# Reshaping a nanobody against the strands of a NIL domain

The surface this nanobody covers is a set of β-strands and a short connecting loop on a bacterial NIL domain-containing protein. Strands offer a binder side chains to pack against and, along any exposed edge, backbone groups for hydrogen bonding.

Target sequence: MKSPKEKVCERVYLTFPKDLVKEPIVCWLAKKFDIIFNIRGSTVTSEMGLVAIEIEGERGEVEKALQWLRDKGVLVEPIEKNVIE

Starting nanobody: EVQLVESGGGLVQPGGSLRLSCAASGFTFSRSIMSWVRQAPGKGLEWVAVILRKGRLADYVDSVKGRFTISRDNAKKSLYLQMNSLRAEDTAVYYCARLPWDDLDLYRAGGVRGQGTLVTVSS

Backbone model:
Amino acid sequence: MKSPKEKVCERVYLTFPKDLVKEPIVCWLAKKFDIIFNIRGSTVTSEMGLVAIEIEGERGEVEKALQWLRDKGVLVEPIEKNVIE
Amino acid sequence: EVQLVESGGGLVQPGGSLRLSCAASGFTFSRSIMSWVRQAPGKGLEWVAVILRKGRLADYVDSVKGRFTISRDNAKKSLYLQMNSLRAEDTAVYYCARLPWDDLDLYRAGGVRGQGTLVTVSS
Repeated sequence: MKSPKEKVCERVYLTFPKDLVKEPIVCWLAKKFDIIFNIRGSTVTSEMGLVAIEIEGERGEVEKALQWLRDKGVLVEPIEKNVIE
Repeated sequence: EVQLVESGGGLVQPGGSLRLSCAASGFTFSRSIMSWVRQAPGKGLEWVAVILRKGRLADYVDSVKGRFTISRDNAKKSLYLQMNSLRAEDTAVYYCARLPWDDLDLYRAGGVRGQGTLVTVSS
């Protein structure tokens, strides 16, 4: 399904390099894109922040949001929903 | 069924080295964040190290930085912990753990871990 208007829900890991952990990237994400997301888990170590999110919206908008995160230097790794936890 | 089997523990003198291994099955290893946790006698679980899915990014508890190295071989579905310059305080049962997608609590060990392998550092 590749229609940009189709509603999708994507599960992703976001990895924030140490320098990005202090930036309000999640706030900007929420303001810039017409999406809804839910943070399912997070942890911060000395070298990185790791966040698991579900991000929901129109496919085109979700794809733009994920690409914007990559452009900011966030590592974005999609998670298949049927992977055994 | 998810299984994690640790091996490589033993008795070693201070300053020595050991390499722990963890064999994984029953889940998609290459898509999982993996960690090592340990439990010293009479103490709670302590997170030791975490490694991301591709193995390029890892981090450690401060007390082991520079001495321990976590690594993974996704083709062999295996996780490793190289432990150098061992100290008596490193004595513990070491567990391999998988972090579930929706619970990234390093100390809870994701609820799934093996039976552990004992490391004893005797002065």

All structures and binding effects here, however plausible, are computed rather than measured. Each design is made from the current lead, the best so far, and compared with it. Residues are numbered sequentially along each chain, not by an antibody scheme.

## The nanobody's binding loops

The first design, G26I/R53M/R98Y, is predicted to bind about as well as the starting nanobody. It alters CDR1, CDR2 and CDR3 together, but neither molecule can be placed reliably on the target, so there are no contacts to interpret. The starting sequence remains the current lead.

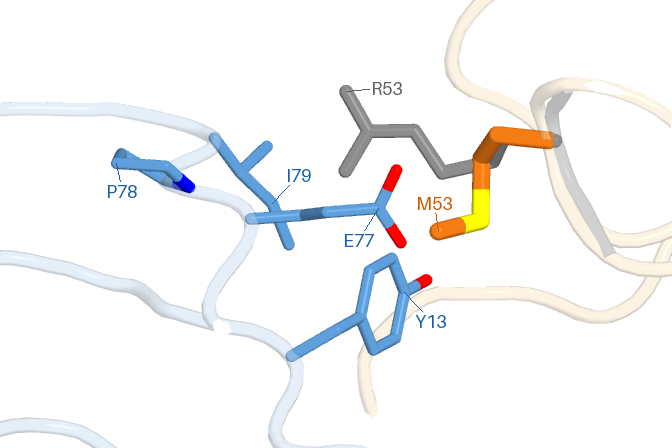
R53M is shown with the old side chain in gray, the new one in orange, and target Tyr13, Glu77, Pro78 and Ile79 in blue. The close-ups each come from a single predicted structure, whose polar contacts are dashed; the text counts only contacts that most of the models share.

Y107H leaves predicted binding essentially unchanged. With a smaller, more polar ring at this CDR3 position, the nanobody still lacks a well-defined binding mode, and the substitution is dropped.

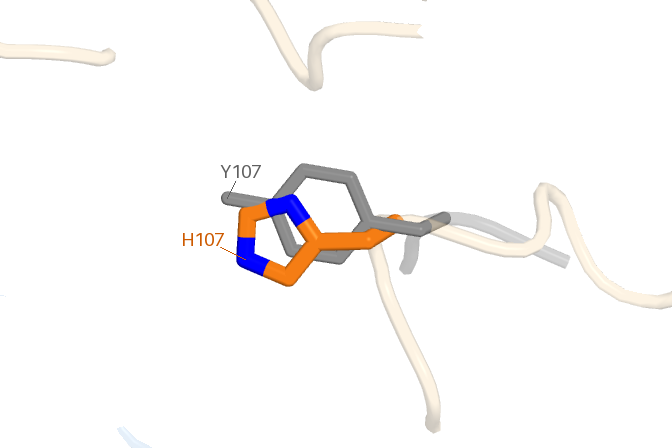
Y107H is shown with no target residue close enough to be drawn.

I33T is predicted to impair binding. It puts a hydroxyl on a hydrophobic CDR1 position, but both placements are too uncertain for contacts to explain the loss. The nanobody keeps Ile33.

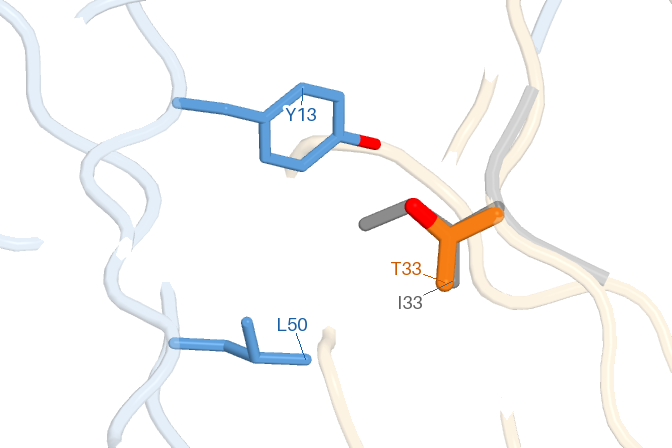
I33T is shown beside target Tyr13 and Leu50.

R53I gives a far better predicted binder and becomes the current lead. The nanobody now takes a definite position, with its Ile53 in CDR2 resting against target Tyr13 and Glu77.

A compact, branched hydrocarbon probably suits the tyrosine ring and the glutamate's methylene groups better than a long, charged arginine does. Hydrophobicity may not be the whole explanation, since methionine brings no gain in the first design, although its companion substitutions could mask one.

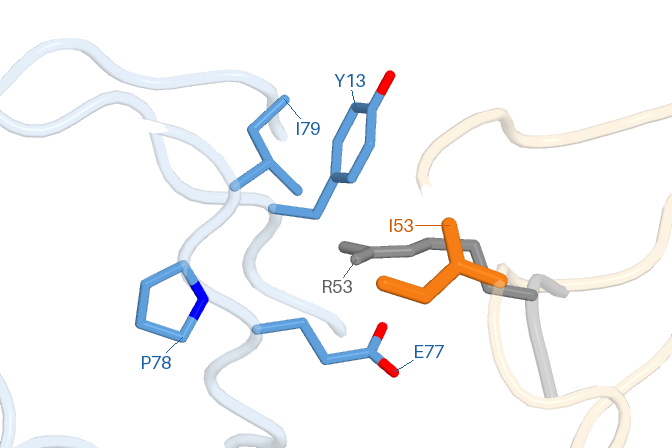
R53I is shown with target Tyr13, Glu77, Pro78 and Ile79.

## CDR3 and the patch around target Tyr13 and Ile79

W101D is predicted to destabilize the complex severely and is discarded. In the current lead, Trp101 of CDR3 lies across target Arg11, Val12, Tyr13, Arg40, Ala52, Ile53, Glu54 and Ile79. With aspartate, the nanobody loses its defined placement altogether.

The target's arginines might seem to invite an acid, but their stems and their neighbors form a largely nonpolar surface. A short, charged side chain presumably cannot cover it and is costly to remove from water.

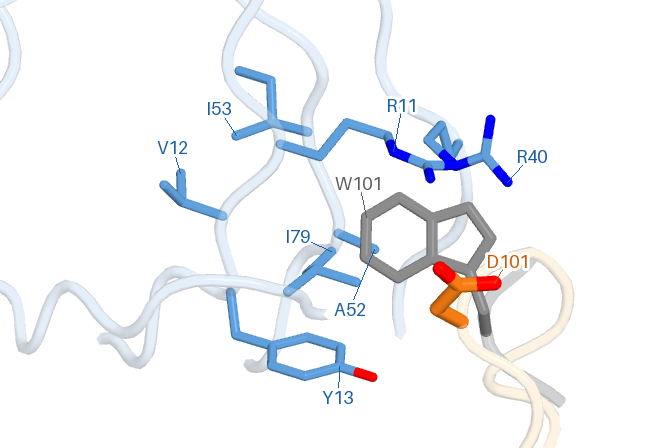
W101D is shown among target Arg11, Tyr13, Arg40, Ile79 and their neighbors.

R31E/W101F is predicted to boost binding greatly, and both substitutions enter the current lead. Phe101 covers most of the tryptophan's patch, giving up target Val12 and Glu54. In CDR1, Arg31 had leaned on target Ile79 and hydrogen-bonded to its backbone, whereas Glu31 lies against Ile79 and Glu80 and bonds to the backbone of Glu80. The nanobody's Arg56 also gains contact with target Leu75.

The smaller ring may fit more comfortably, but the gain cannot be assigned to either substitution alone.

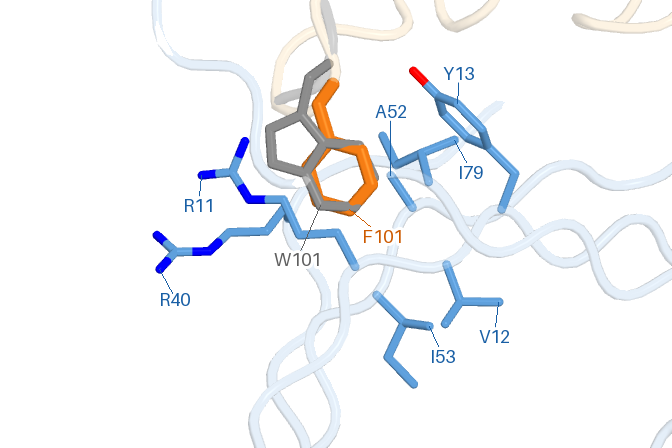
W101F is shown with target residues including Arg11, Tyr13, Arg40 and Ile79.

R56S/L104A is a poorer predicted binder and is not kept. Ser56 only grazes target Leu75, on which the arginine had rested. Leu104 had spanned target Gly41, Ser42, Thr43, Leu50 and Ala52, while alanine retains the Gly41 contact and forms a main-chain hydrogen bond with Ser42. The nanobody's Leu52 also parts from target Leu50.

A salt bridge appears between nanobody Asp102 and target Arg11, as does a main-chain hydrogen bond between nanobody Asp103 and target Arg40. These polar gains apparently fail to repay the lost nonpolar packing.

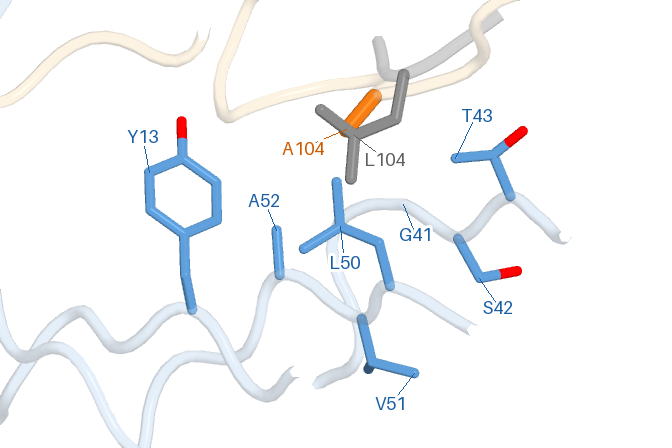
L104A is shown with target residues including Gly41, Ser42, Thr43, Leu50 and Ala52.

R98N/F101W is predicted to diminish binding, so the current lead stands. Arg98 has no persistent target contact, and Asn98 merely brushes target Ile84. Trp101 keeps the phenylalanine's partners and adds target Glu54, while the nanobody's Glu31 gains a backbone hydrogen bond to target Tyr13.

A wider reach need not mean a better fit. The larger ring may crowd the patch, or Arg98 may support the shape of CDR3.

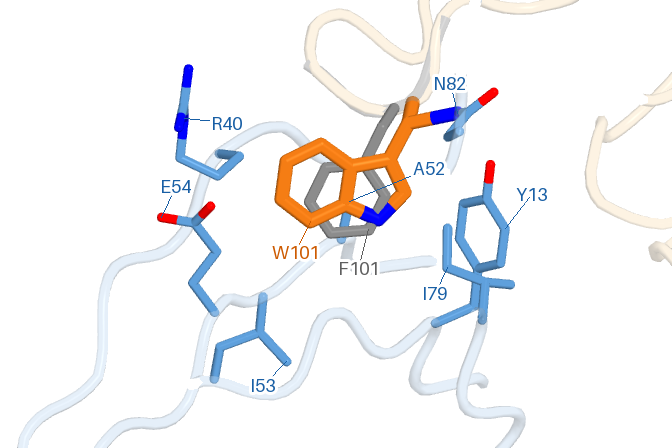
F101W is shown with target residues including Tyr13, Arg40, Glu54 and Ile79.

## CDR1 and CDR2 along target Leu75 to Glu80

L52T/L106I is predicted to improve binding and becomes the current lead. Leu52 had contacted target Thr15, Met48 and Leu50, whereas the shorter Thr52 sits against Thr15 and Leu75. In CDR3, Ile106 keeps the leucine's contact with target Thr43 and adds Thr45.

Other nanobody residues adjust: Leu57 moves from target Met48 to Thr15, Asp59 meets target Met48, and Leu104 reaches target Tyr13. The benefit may come from this broader repacking, with neither substitution's share isolated.

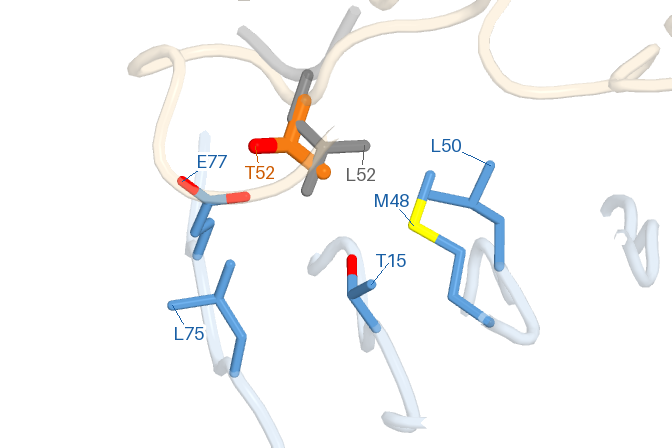
L52T is shown with target Thr15, Met48, Leu50, Leu75 and Glu77.

E31N makes no clear difference to predicted binding. Asn31 preserves the contact with target Ile79 and the hydrogen bond to the Glu80 backbone, and its own backbone bonds to target Tyr13. It also removes a negative charge near target Glu80. That repulsion seems to cost little, perhaps because water screens it, and the current lead keeps Glu31.

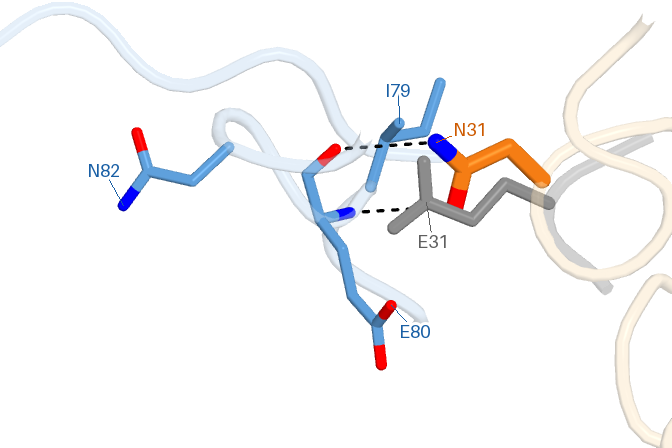
E31N is shown near target Ile79, Glu80 and Asn82.

With R56I, the predicted stability of the complex stays about the same. Isoleucine lies against target Leu75 just as arginine does, suggesting that this contact relies on hydrocarbon more than on charge. Arg56 stays in the nanobody.

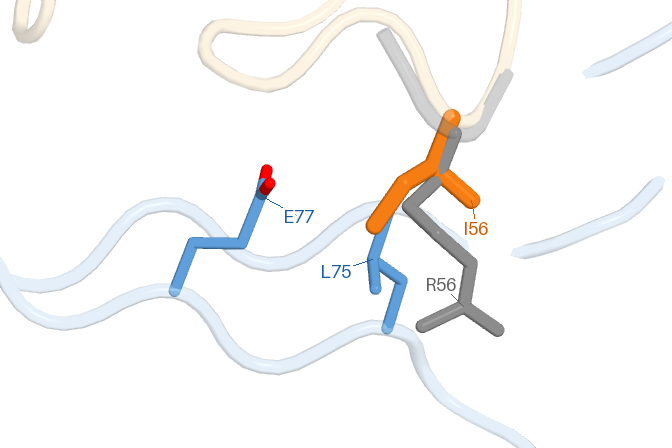
R56I is shown beside target Leu75 and Glu77.

S32Y/K54S/P100D is predicted to stabilize the complex, and all three substitutions are carried forward. Where Lys54 only skims target Glu77, Ser54 hydrogen-bonds to it through both backbone and side chain. Tyr32 lightly touches target Tyr13, whereas Ser32 had no lasting partner, and Asp100 gives up the proline's faint contact with that tyrosine.

The nanobody's Glu31 trades its bond to the target Glu80 backbone for one from its own backbone to target Tyr13, and its Asp102 loses packing against target Arg40. Serine's short hydroxyl group is well suited to a carboxylate, making it a plausible but unproven source of the gain.

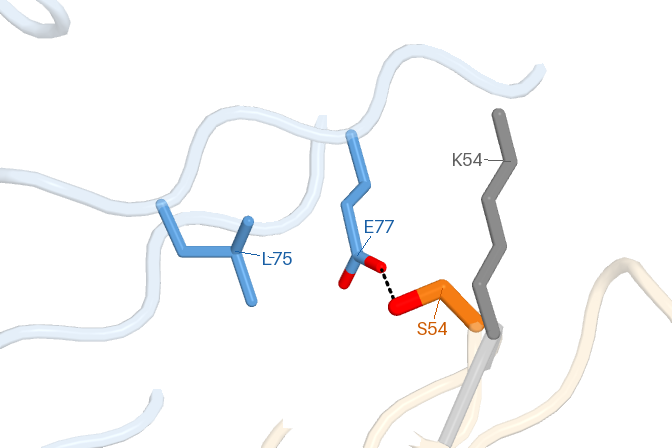
K54S is shown with target Leu75 and Glu77.

## The center and rim of the interface

F101W/I106N is a far poorer predicted binder and is set aside. Tryptophan again reaches target Glu54, this time losing Val12. Ile106 by now only brushes target Thr43 and Thr45, and Asn106 holds neither, though the nanobody's Tyr107 moves against both. Packing also disappears between nanobody Val50 and target Leu50, and between nanobody Leu104 and target Ser42.

Every comparison of the two rings at position 101 so far favors the design with phenylalanine. That suggests a size preference, although another substitution always accompanies the swap.

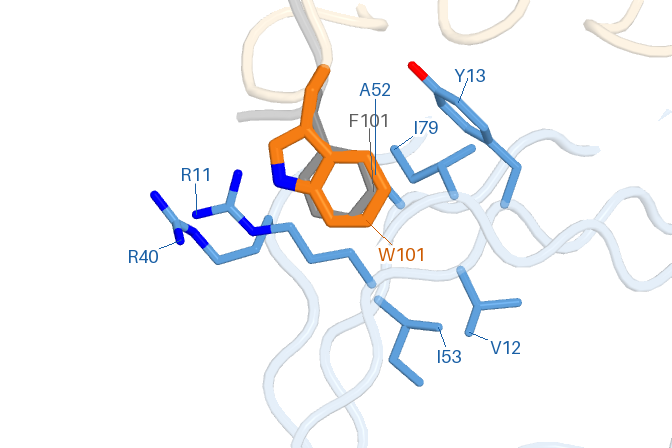
F101W is shown amid target Arg11, Val12, Tyr13, Arg40, Ala52, Ile53 and Ile79.

E31N, made on the updated current lead, is again neutral for predicted binding. Both residues contact target Ile79 and bond through their backbone to target Tyr13. Asparagine adds a hydrogen bond to the target Glu80 backbone, which may simply replace one to water. The substitution is not adopted.

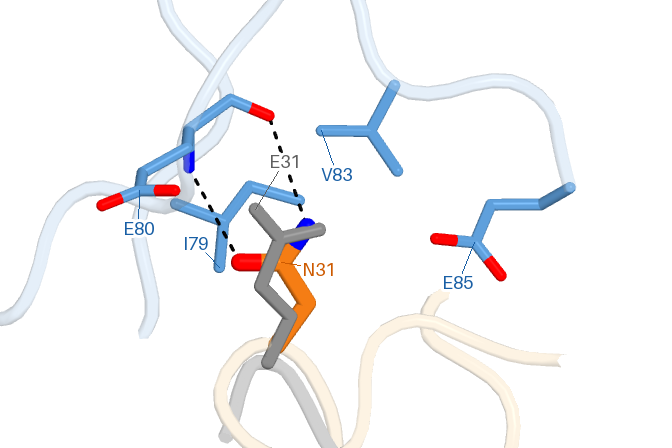
E31N is shown with target Ile79, Glu80, Val83 and Glu85.

F101L/D103S is predicted to impair binding sharply, leaving the current lead in place. Of the broad target patch under Phe101, leucine reaches only Tyr13. Ser103, like the aspartate it replaces, makes glancing contact with target Arg40, Gly41 and Ser42.

The contacts point to position 101 as the likelier cause. Leucine is hydrophobic, but it seems to lack the flat breadth needed here.

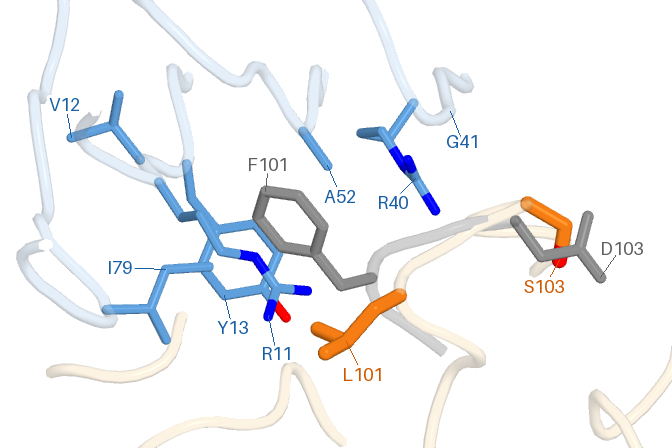
F101L/D103S is shown with target residues including Arg11, Tyr13, Arg40, Gly41 and Ile79.

## Around target Leu50 and Leu75

V50T/T52S is predicted to destabilize the complex and is dropped. The nanobody's Val50 rests on target Leu50, whereas Thr50 contacts Met48 instead. Ser52 only grazes target Thr15, Leu75 and Glu77, where threonine had fitted closely against the first two. Nanobody Leu104 also loses target Tyr13.

One substitution turns a methyl group into a hydroxyl and the other deletes a methyl, so together they probably loosen the nonpolar packing.

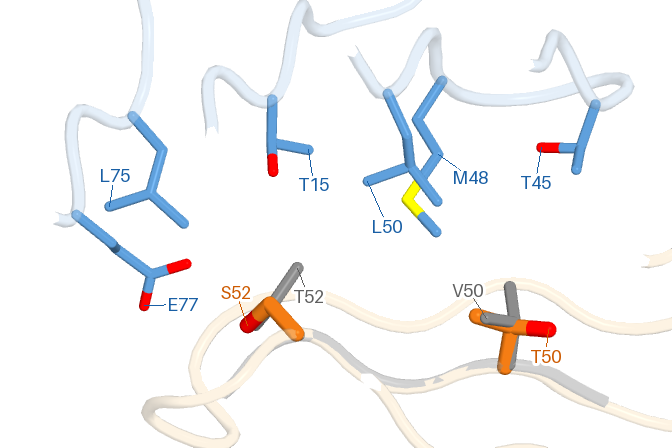
V50T/T52S is shown with target Thr15, Thr45, Met48, Leu50, Leu75 and Glu77.

I33V/R56K is a comparable predicted binder and does not replace the current lead. Val33 keeps the isoleucine's contacts with target Tyr13 and Leu50, and Lys56 keeps the arginine's with Leu75. Nanobody Val50 and Asp59 lose their packing against target Leu50 and Met48, respectively, at no evident net cost.

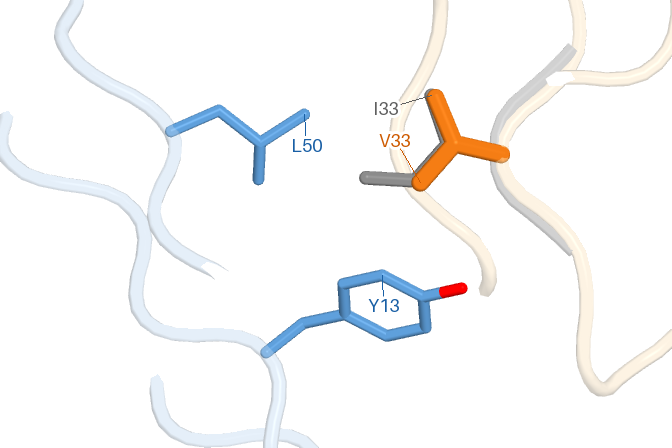
I33V is shown beside target Tyr13 and Leu50.

## The interface as a whole

The best design overall carries R31E/S32Y/L52T/R53I/K54S/P100D/W101F/L106I. It is a far better predicted binder than the starting nanobody, and its modelled interface is well defined.

Final sequence: EVQLVESGGGLVQPGGSLRLSCAASGFTFSEYIMSWVRQAPGKGLEWVAVITISGRLADYVDSVKGRFTISRDNAKKSLYLQMNSLRAEDTAVYYCARLDFDDLDIYRAGGVRGQGTLVTVSS

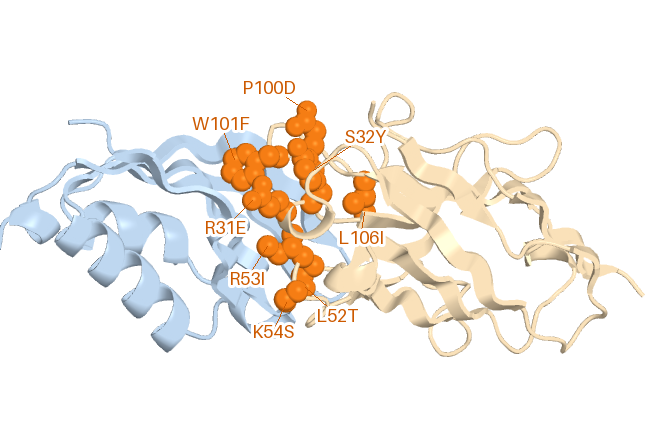
The final complex is shown with the target in pale blue, the nanobody in pale orange, and side chains that differ from the start as orange spheres.

The predictions favor a nonpolar center built around target Tyr13. The nanobody needs an aromatic ring at position 101, preferably phenylalanine, and benefits greatly from isoleucine at 53. Its Leu104 and Ile33 cover target Tyr13 and Leu50, its Val50 also meets Leu50, and its Thr52 and Leu57 lie against target Thr15 and Leu75.

Polar contacts surround this center. Nanobody Ser54 bonds to target Glu77, and nanobody Asp102 forms a salt bridge with target Arg40. The nanobody's Asp59 and Lys65 hydrogen-bond to the target loop at Ser46, though positions 59, 65 and 102 are never varied. Position 31 accepts glutamate or asparagine, 33 tolerates valine, and 56 accepts arginine, lysine or isoleucine, all of which reach target Leu75.

The predictions argue against aspartate at nanobody position 101 and threonine at 33. Less directly, because the substitutions come in pairs, they also disfavor leucine or tryptophan at 101 and smaller or more polar side chains at 50, 52, 56 and 104 than those of the final design. On this surface, they favor keeping close nonpolar packing over trading it for extra hydrogen bonds or salt bridges.